# A nanobody against a Bacillaceae regulatory protein

The target was a regulatory protein from Bacillaceae, or possibly one domain of it: MEKFQTDTHLHMPDLLFVRFCEEEYKVNRGVYNTVEKWFYDQEVHNILQRREAILSFFLFVRTCQKSDGKIKFGHGGLTQLLKKFWCQYKVAQ

The starting nanobody, numbered sequentially along its chain: QVQLQESGGGLVQAGGSLRLSCAVSGSIRSIHRTDWYRQAPGKQRELVASLNALDDTNYADSVKGRFTITRDNAKNTVYLQMNSLKPEDTAVYYCHADGTTREHPTEAYDYWGQGTQVTVSS

The predicted pose of the binder on its target:
């Protein structure tokens, strides 16, 4: 086992990372862009930390919704999911 | 690593109440779901209550209306309020969590507490 564990998806070139998110979590580009901007607006400016937050968010939603992969937005939409995620997410320092 | 520490168990008379606590500590990053399970002697472990981070709850039929699961995100603590306790609620109660850590920030794992004994006397 490696001495340090990292998520190799965090280090992809930008386009590949976006496509990975779209394919793995079945989200369109618009959803991805909204989520990425939201975390930037929360002052997550470091690219690796922001990618970590993005992946953590999509995993969070998929896990909580018990979905087959496609994220379902209820009343209040994507912003409410982001807020619920953010209130319990422990950003790395 | 992540640690789940249960507390609040004990001996109580039928009709009484207890509140169990489960403090989540360690390198936790995000908690997706928390659950309470129980296991009585000679029985299989059974799900009692579940609360996900979207505030959806689920309860076993045998406890519905008597037990309430809640969470305090600031304290990383989950509670099980148990009212109108019956002798058949006697069991070891286990806290369970599903979530991510600093070491595995994009992959969820399951974590279990050590259990706390609840004994309801008639």
């Amino acid at each position: 086992m490696e001495k340090f564990q990292t998520d190799t998806h965090l280090h992809m070139p930008d386009l590949l990372f976006v496509r990975f998110c779209e394919e793995e979590y079945k989200v369109n580009r618009g959803v991805y862009n909204t989520v990425e901007k939201w975390f930037y607006d929360q002052e997550v400016h470091n690219i690796l930390q922001r990618r970590e937050a993005i992946l953590s968010f999509f995993l969070f939603v998929r896990t909580c919704q018990k979905s087959d992969g496609k994220i379902k937005f209820g009343h209040g939409g994507l912003t409410q999911l982001l807020k619920k995620f953010w209130c319990q997410y422990k950003v790395a320092q | 690593q992540v640690q789940l520490q249960e507390s609040g168990g004990g001996l109580v008379q039928a009709g009484g109440s207890l509140r169990l606590s489960c403090a989540v500590s360690g390198s936790i990053r995000s908690i997706h779901r928390t659950d309470w399970y129980r296991q009585a002697p000679g029985k299989q472990r059974e799900l009692v209550a579940s609360l996900n981070a979207l505030d959806d709850t689920n309860y076993a039929d045998s406890v519905k209306g008597r037990f309430t699961i809640t969470r305090d995100n600031a304290k990383n603590t989950v509670y099980l309020q148990m009212n109108s306790l019956k002798p058949e609620d006697t069991a070891v109660y286990y806290c369970h969590a599903d979530g991510t850590t600093r070491e595995h920030p994009t992959e969820a794992y399951d974590y279990w507490g050590q259990g706390t004994q609840v004994t309801v006397s008639s």

All structures and binding effects described here were computed and are not experimental findings.

## L54→I

Introducing L54→I into the binder's CDR2 decreased its predicted affinity for the target. Leucine had nestled among target residues F60, C64, L81 and K84, whereas the isoleucine candidate could not be placed reliably. The two residues are similarly hydrophobic, so the site probably depended on leucine's shape. The starting design remained the current lead.

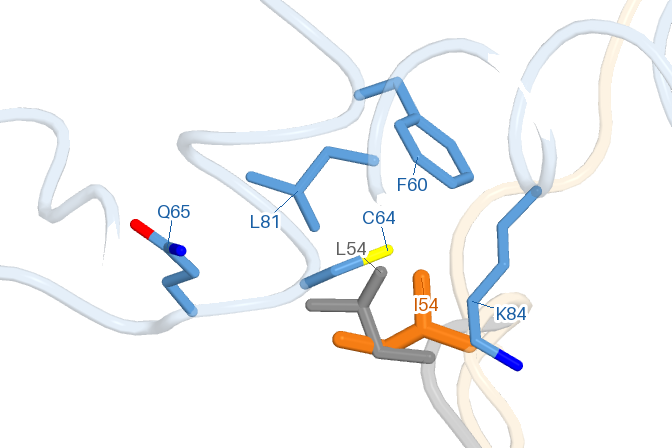
L54→I beside target F60, C64, L81 and K84, with the old side chain gray, the new one orange and target residues blue. Here and below, any dashes link polar atoms that lie close in one sampled model; a bond that most other predictions lack is treated as absent in the text.

## A108→L

The A108→L variant showed far better predicted binding. In CDR3, alanine had only grazed target L59, while leucine rested against both L59 and T63, plausibly covering exposed helical surface.

Elsewhere, binder H32 gained a hydrogen bond to target T63. Binder R29 traded its salt bridge with target E52 and its hydrogen bonds with K90 for a bond to the Y89 backbone and contact with Q93. This candidate became the current lead.

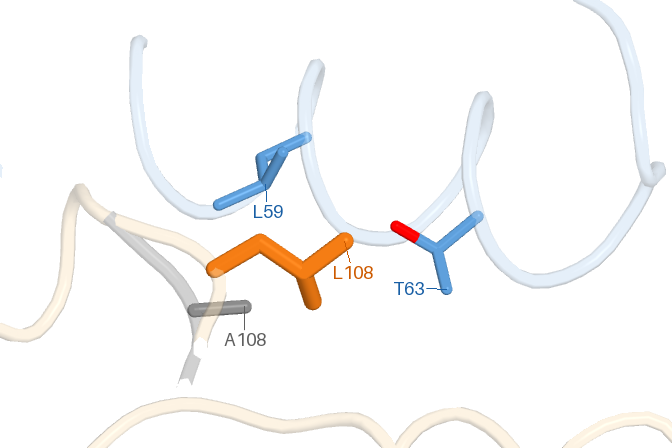
A108→L beside target L59 and T63.

## P105→T

Given P105→T, the model expected greatly diminished binding. This CDR3 proline had leaned against target E52 and hydrogen-bonded to S56 through its backbone. With threonine, no dependable binding arrangement emerged. Proline's ring restricts the backbone and may have held the loop in a suitable shape, so it stayed.

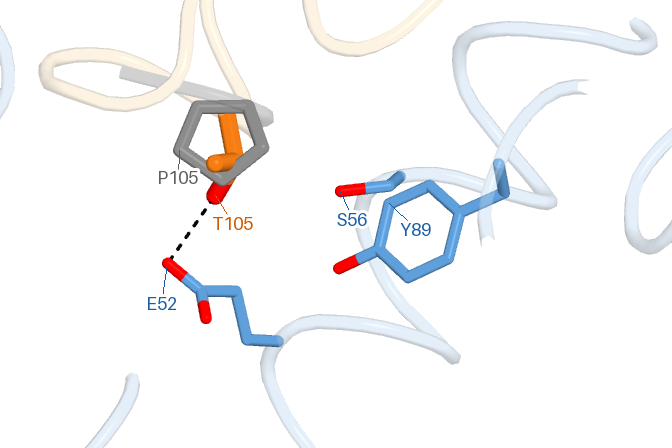
P105→T near target E52, S56 and Y89.

## L108→V

Introducing L108→V lowered the predicted affinity. Valine still met target L59 but no longer reached T63. Binder R29 shifted again, recovering its salt bridge with target E52 but leaving Q93, and binder N52 lost its packing against target C64. Like alanine, valine seemed too short for this spot, and leucine was retained.

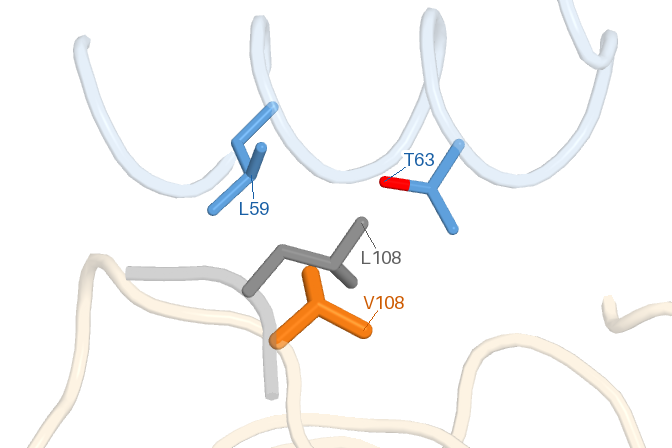
L108→V beside target L59 and T63.

## R29→S

The R29→S variant showed better binding in the prediction. The CDR1 arginine had lain along target Y89, A92 and Q93, hydrogen-bonding to the Y89 backbone. Serine instead bonded to the K90 backbone through both its own backbone and its side chain.

Meanwhile, R102 in the binder's CDR3 settled against target K90 and V91 and paired backbones with A92. A small side chain at 29 may have let the target's C-terminal stretch lie closer to both loops. The mutation joined A108→L in the current lead.

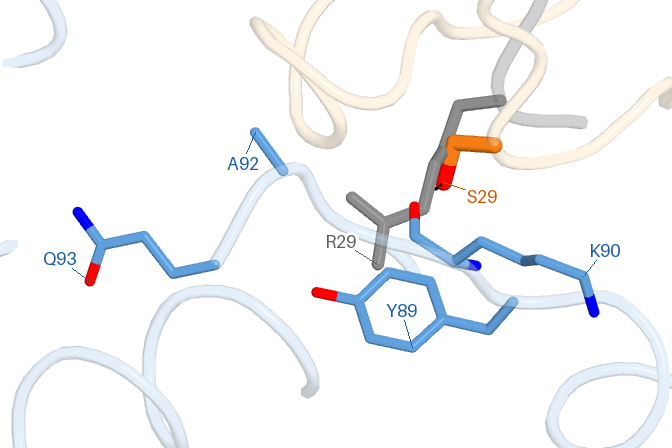
R29→S near target Y89, K90, A92 and Q93.

## R102→W

With R102→W, the model expected diminished binding. Tryptophan preserved arginine's contacts with target K90 and V91 and its backbone bond with A92, and added packing against A92. The contacts therefore did not explain the decline, and arginine was kept.

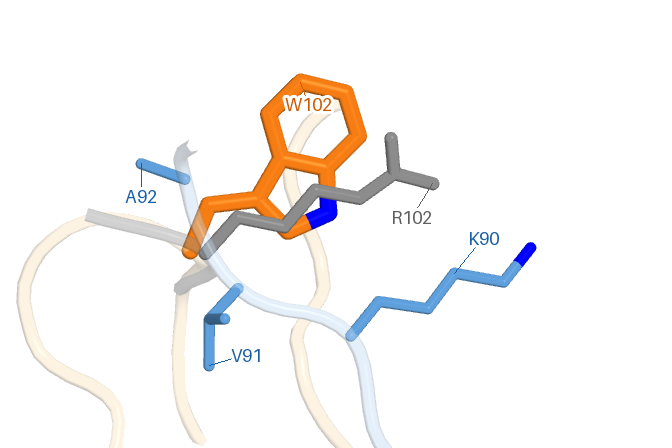
R102→W beside target K90, V91 and A92.

## H32→Y

Introducing H32→Y into CDR1 reduced the computed affinity. Tyrosine sat against target L59, F60 and T63, as histidine had, and also reached Q88, but it lost the hydrogen bond to T63. Binder S29 lost its bonds to target K90, and binder S30 its packing against Q88.

Histidine's compact ring, able to pack and hydrogen-bond at once, apparently fitted better than a ring that disturbed its neighbors. The current lead was unchanged.

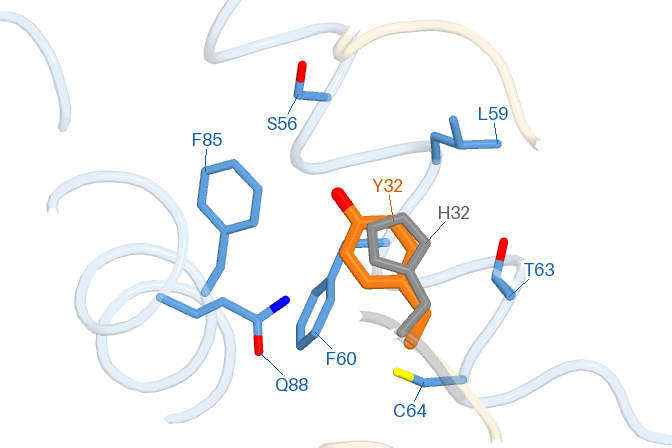
H32→Y among target L59, F60, T63 and Q88.

## S29→Y

The S29→Y variant showed poorer predicted binding. Tyrosine lay against target S56 and Y89, giving up serine's hydrogen bonds to K90. Binder R102 came away from target K90 and V91, and binder S30 lost its packing against Q88. Together with the arginine result, this suggested that bulk at 29 interfered with neighboring contacts. Serine stayed.

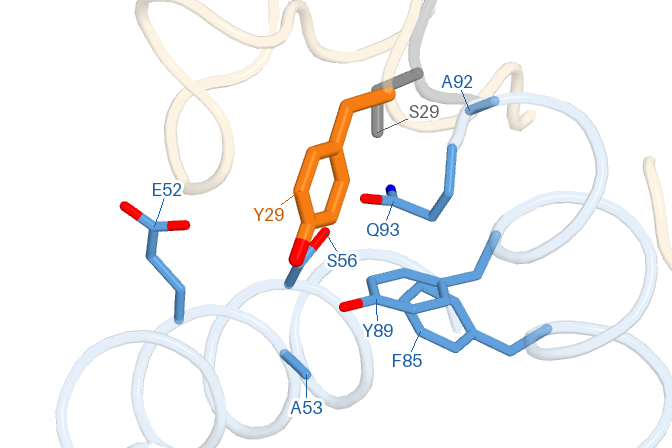
S29→Y near target S56 and Y89.

## S30→V

Given S30→V, the model expected improved binding. This CDR1 serine had rested only against target Q88, whereas valine also engaged F60, F85 and Y89. Those aromatic rings make natural partners for a small nonpolar side chain.

Burying that surface apparently outweighed the loss of binder S29's hydrogen bonds to target K90 and of binder N52's packing against target C64. The current lead now carried S30→V as well.

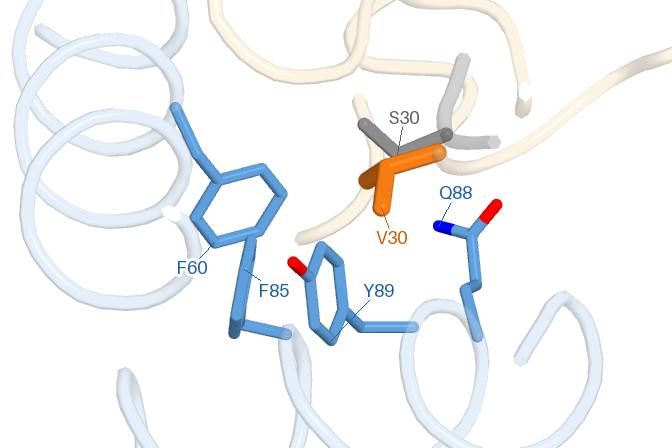
S30→V among target F60, F85, Q88 and Y89.

## D110→E

Introducing D110→E into CDR3 left the predicted affinity essentially unchanged. Neither acidic side chain made lasting contact with the target. Binder L108, whose contact with target T63 had lapsed in the current lead, regained it without evident benefit. The mutation was not adopted.

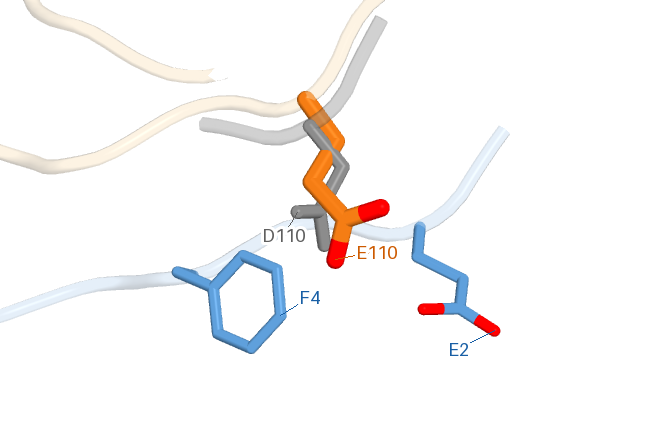
D110→E with target E2 and F4.

## E107→T

The E107→T variant showed about the same computed binding. The CDR3 glutamate had brushed target L59 and the N-terminal loop from K3 to T6, and threonine still skimmed K3, Q5 and L59. Such glancing contacts probably contributed little, and the current lead kept glutamate.

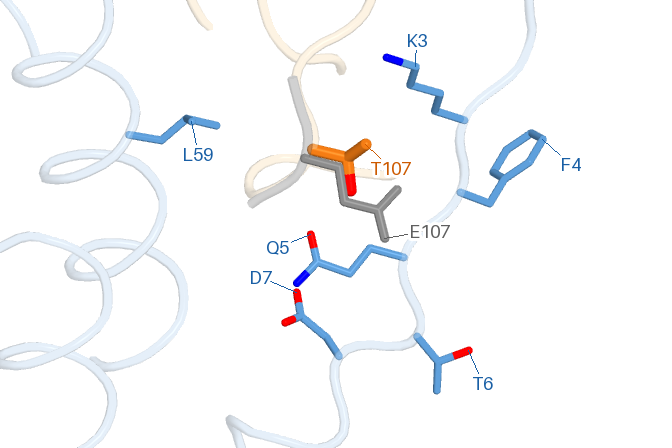
E107→T near target K3, F4, Q5, T6 and L59.

## L54→P

For L54→P, the model expected sharply diminished binding. It found no trustworthy placement for this candidate, so nothing could be said about new contacts. Proline lacks leucine's reach toward target F60, C64, L81 and K84, and may also have distorted CDR2. As with isoleucine, the result pointed to a close fit for leucine, which was retained.

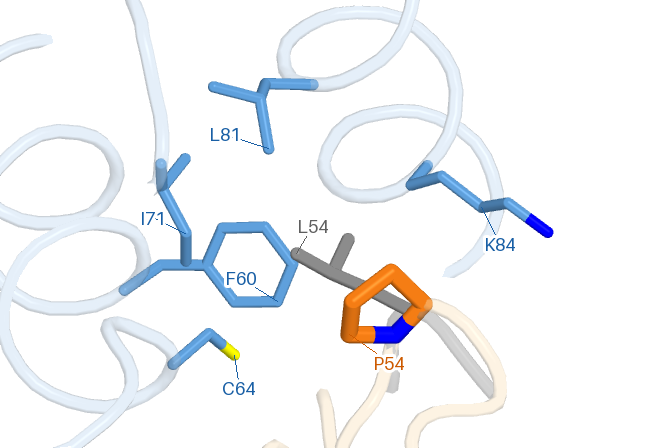
L54→P, laid onto the earlier design's pose, with target F60, C64, L81 and K84.

## P105→F

Introducing P105→F decreased the predicted affinity. Phenylalanine preserved the contact with target E52 and the backbone bond to S56, and additionally reached L10. Binder T106 lost contact with target E52, while binder L108 regained T63.

These small changes did not clearly account for the decline. Since threonine had also fared worse, proline's backbone constraint remained a plausible explanation, and the current lead was unchanged.

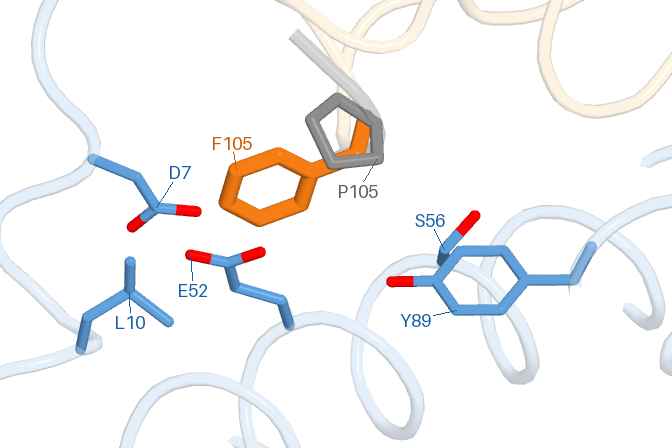
P105→F near target L10, E52 and S56.

## D98→E

The D98→E variant showed practically unchanged predicted binding. The CDR3 aspartate had no persistent target contact, and the longer glutamate only just reached target T63. Binder L108 again picked up T63, with no clear gain. Aspartate stayed.

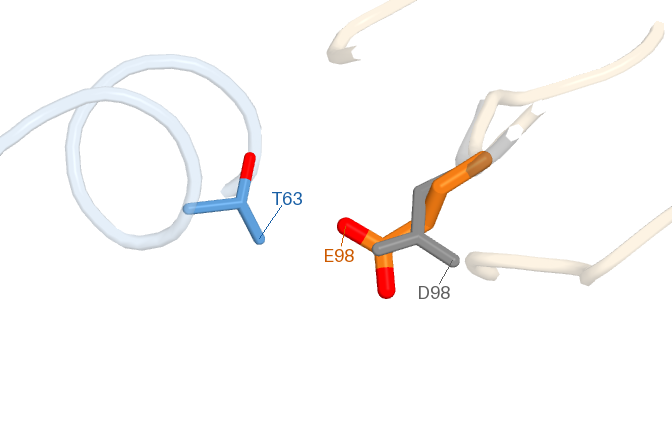
D98→E near target T63.

## I31→T

Given I31→T in CDR1, the model expected diminished binding. Both residues hydrogen-bonded to target Q88 through the backbone, so the contacts offered no explanation. Isoleucine may have supported the loop from within the nanobody, though that was conjecture. It remained in the current lead.

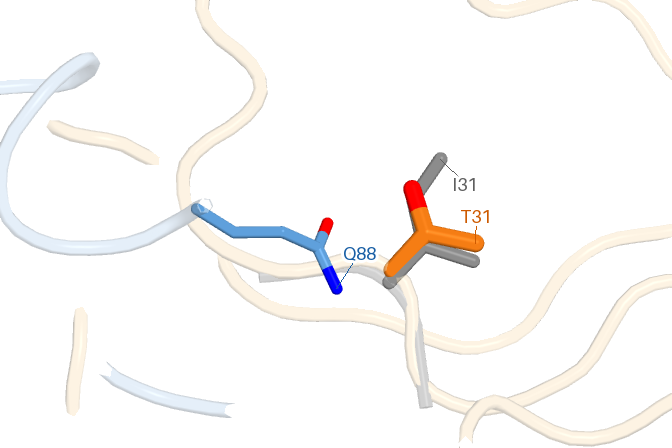
I31→T beside target Q88.

## H104→M

Introducing H104→M left the computed affinity much as it was. Neither side chain engaged the target consistently from this CDR3 position, so a more hydrophobic residue apparently had nothing to bury against. The mutation was not carried forward.

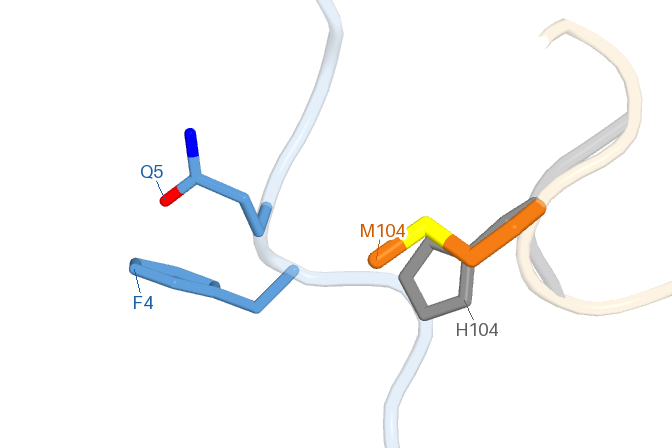
H104→M with target F4 and Q5.

## The resulting design

The best design overall carried R29→S + S30→V + A108→L. It was predicted to bind far better than the starting nanobody, with a confidently modelled interface.

Its sequence was: QVQLQESGGGLVQAGGSLRLSCAVSGSISVIHRTDWYRQAPGKQRELVASLNALDDTNYADSVKGRFTITRDNAKNTVYLQMNSLKPEDTAVYYCHADGTTREHPTELYDYWGQGTQVTVSS

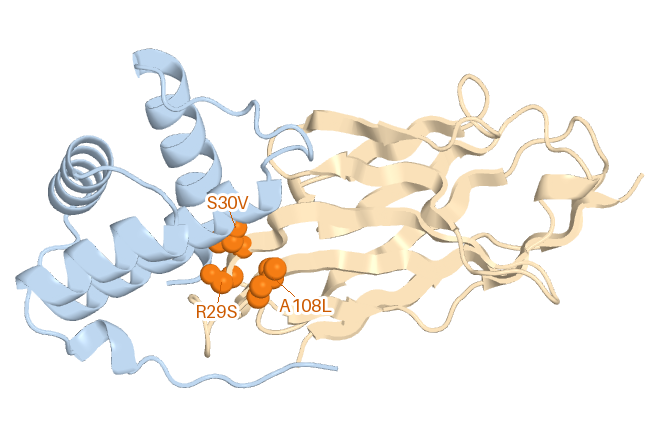
The whole final complex, with the target pale blue, the binder pale orange and the side chains that differ from the start as orange spheres.

## What the target wanted from a binder

The predictions favored well-fitted nonpolar side chains against the target's helices. Binder V30 met target F60, F85, Q88 and Y89, and binder L54 occupied the patch formed by F60, C64, L81 and K84, with binder A53 also against F60. Leucine at 108 covered target L59 and did better than shorter residues, although its contact with T63 came and went.

Polar contacts accompanied this packing. Binder H32 lay against target L59 and F60 while hydrogen-bonding to T63, and the backbones of binder I31 and P105 bonded to target Q88 and S56, respectively. Binder N52 bonded to the target's C64 backbone, D55 formed a salt bridge with target K84, and T106 rested against target E52 and L55, though none of these three positions was varied.

The model preferred a small residue at binder position 29, isoleucine at 31, arginine at 102 and proline at 105, while the mutations tried at 98, 104, 107 and 110 made little difference. It argued against replacing L54 or P105, and against large aromatics at 29, 32, 102 and 105, where reaching additional target residues did not improve predicted binding.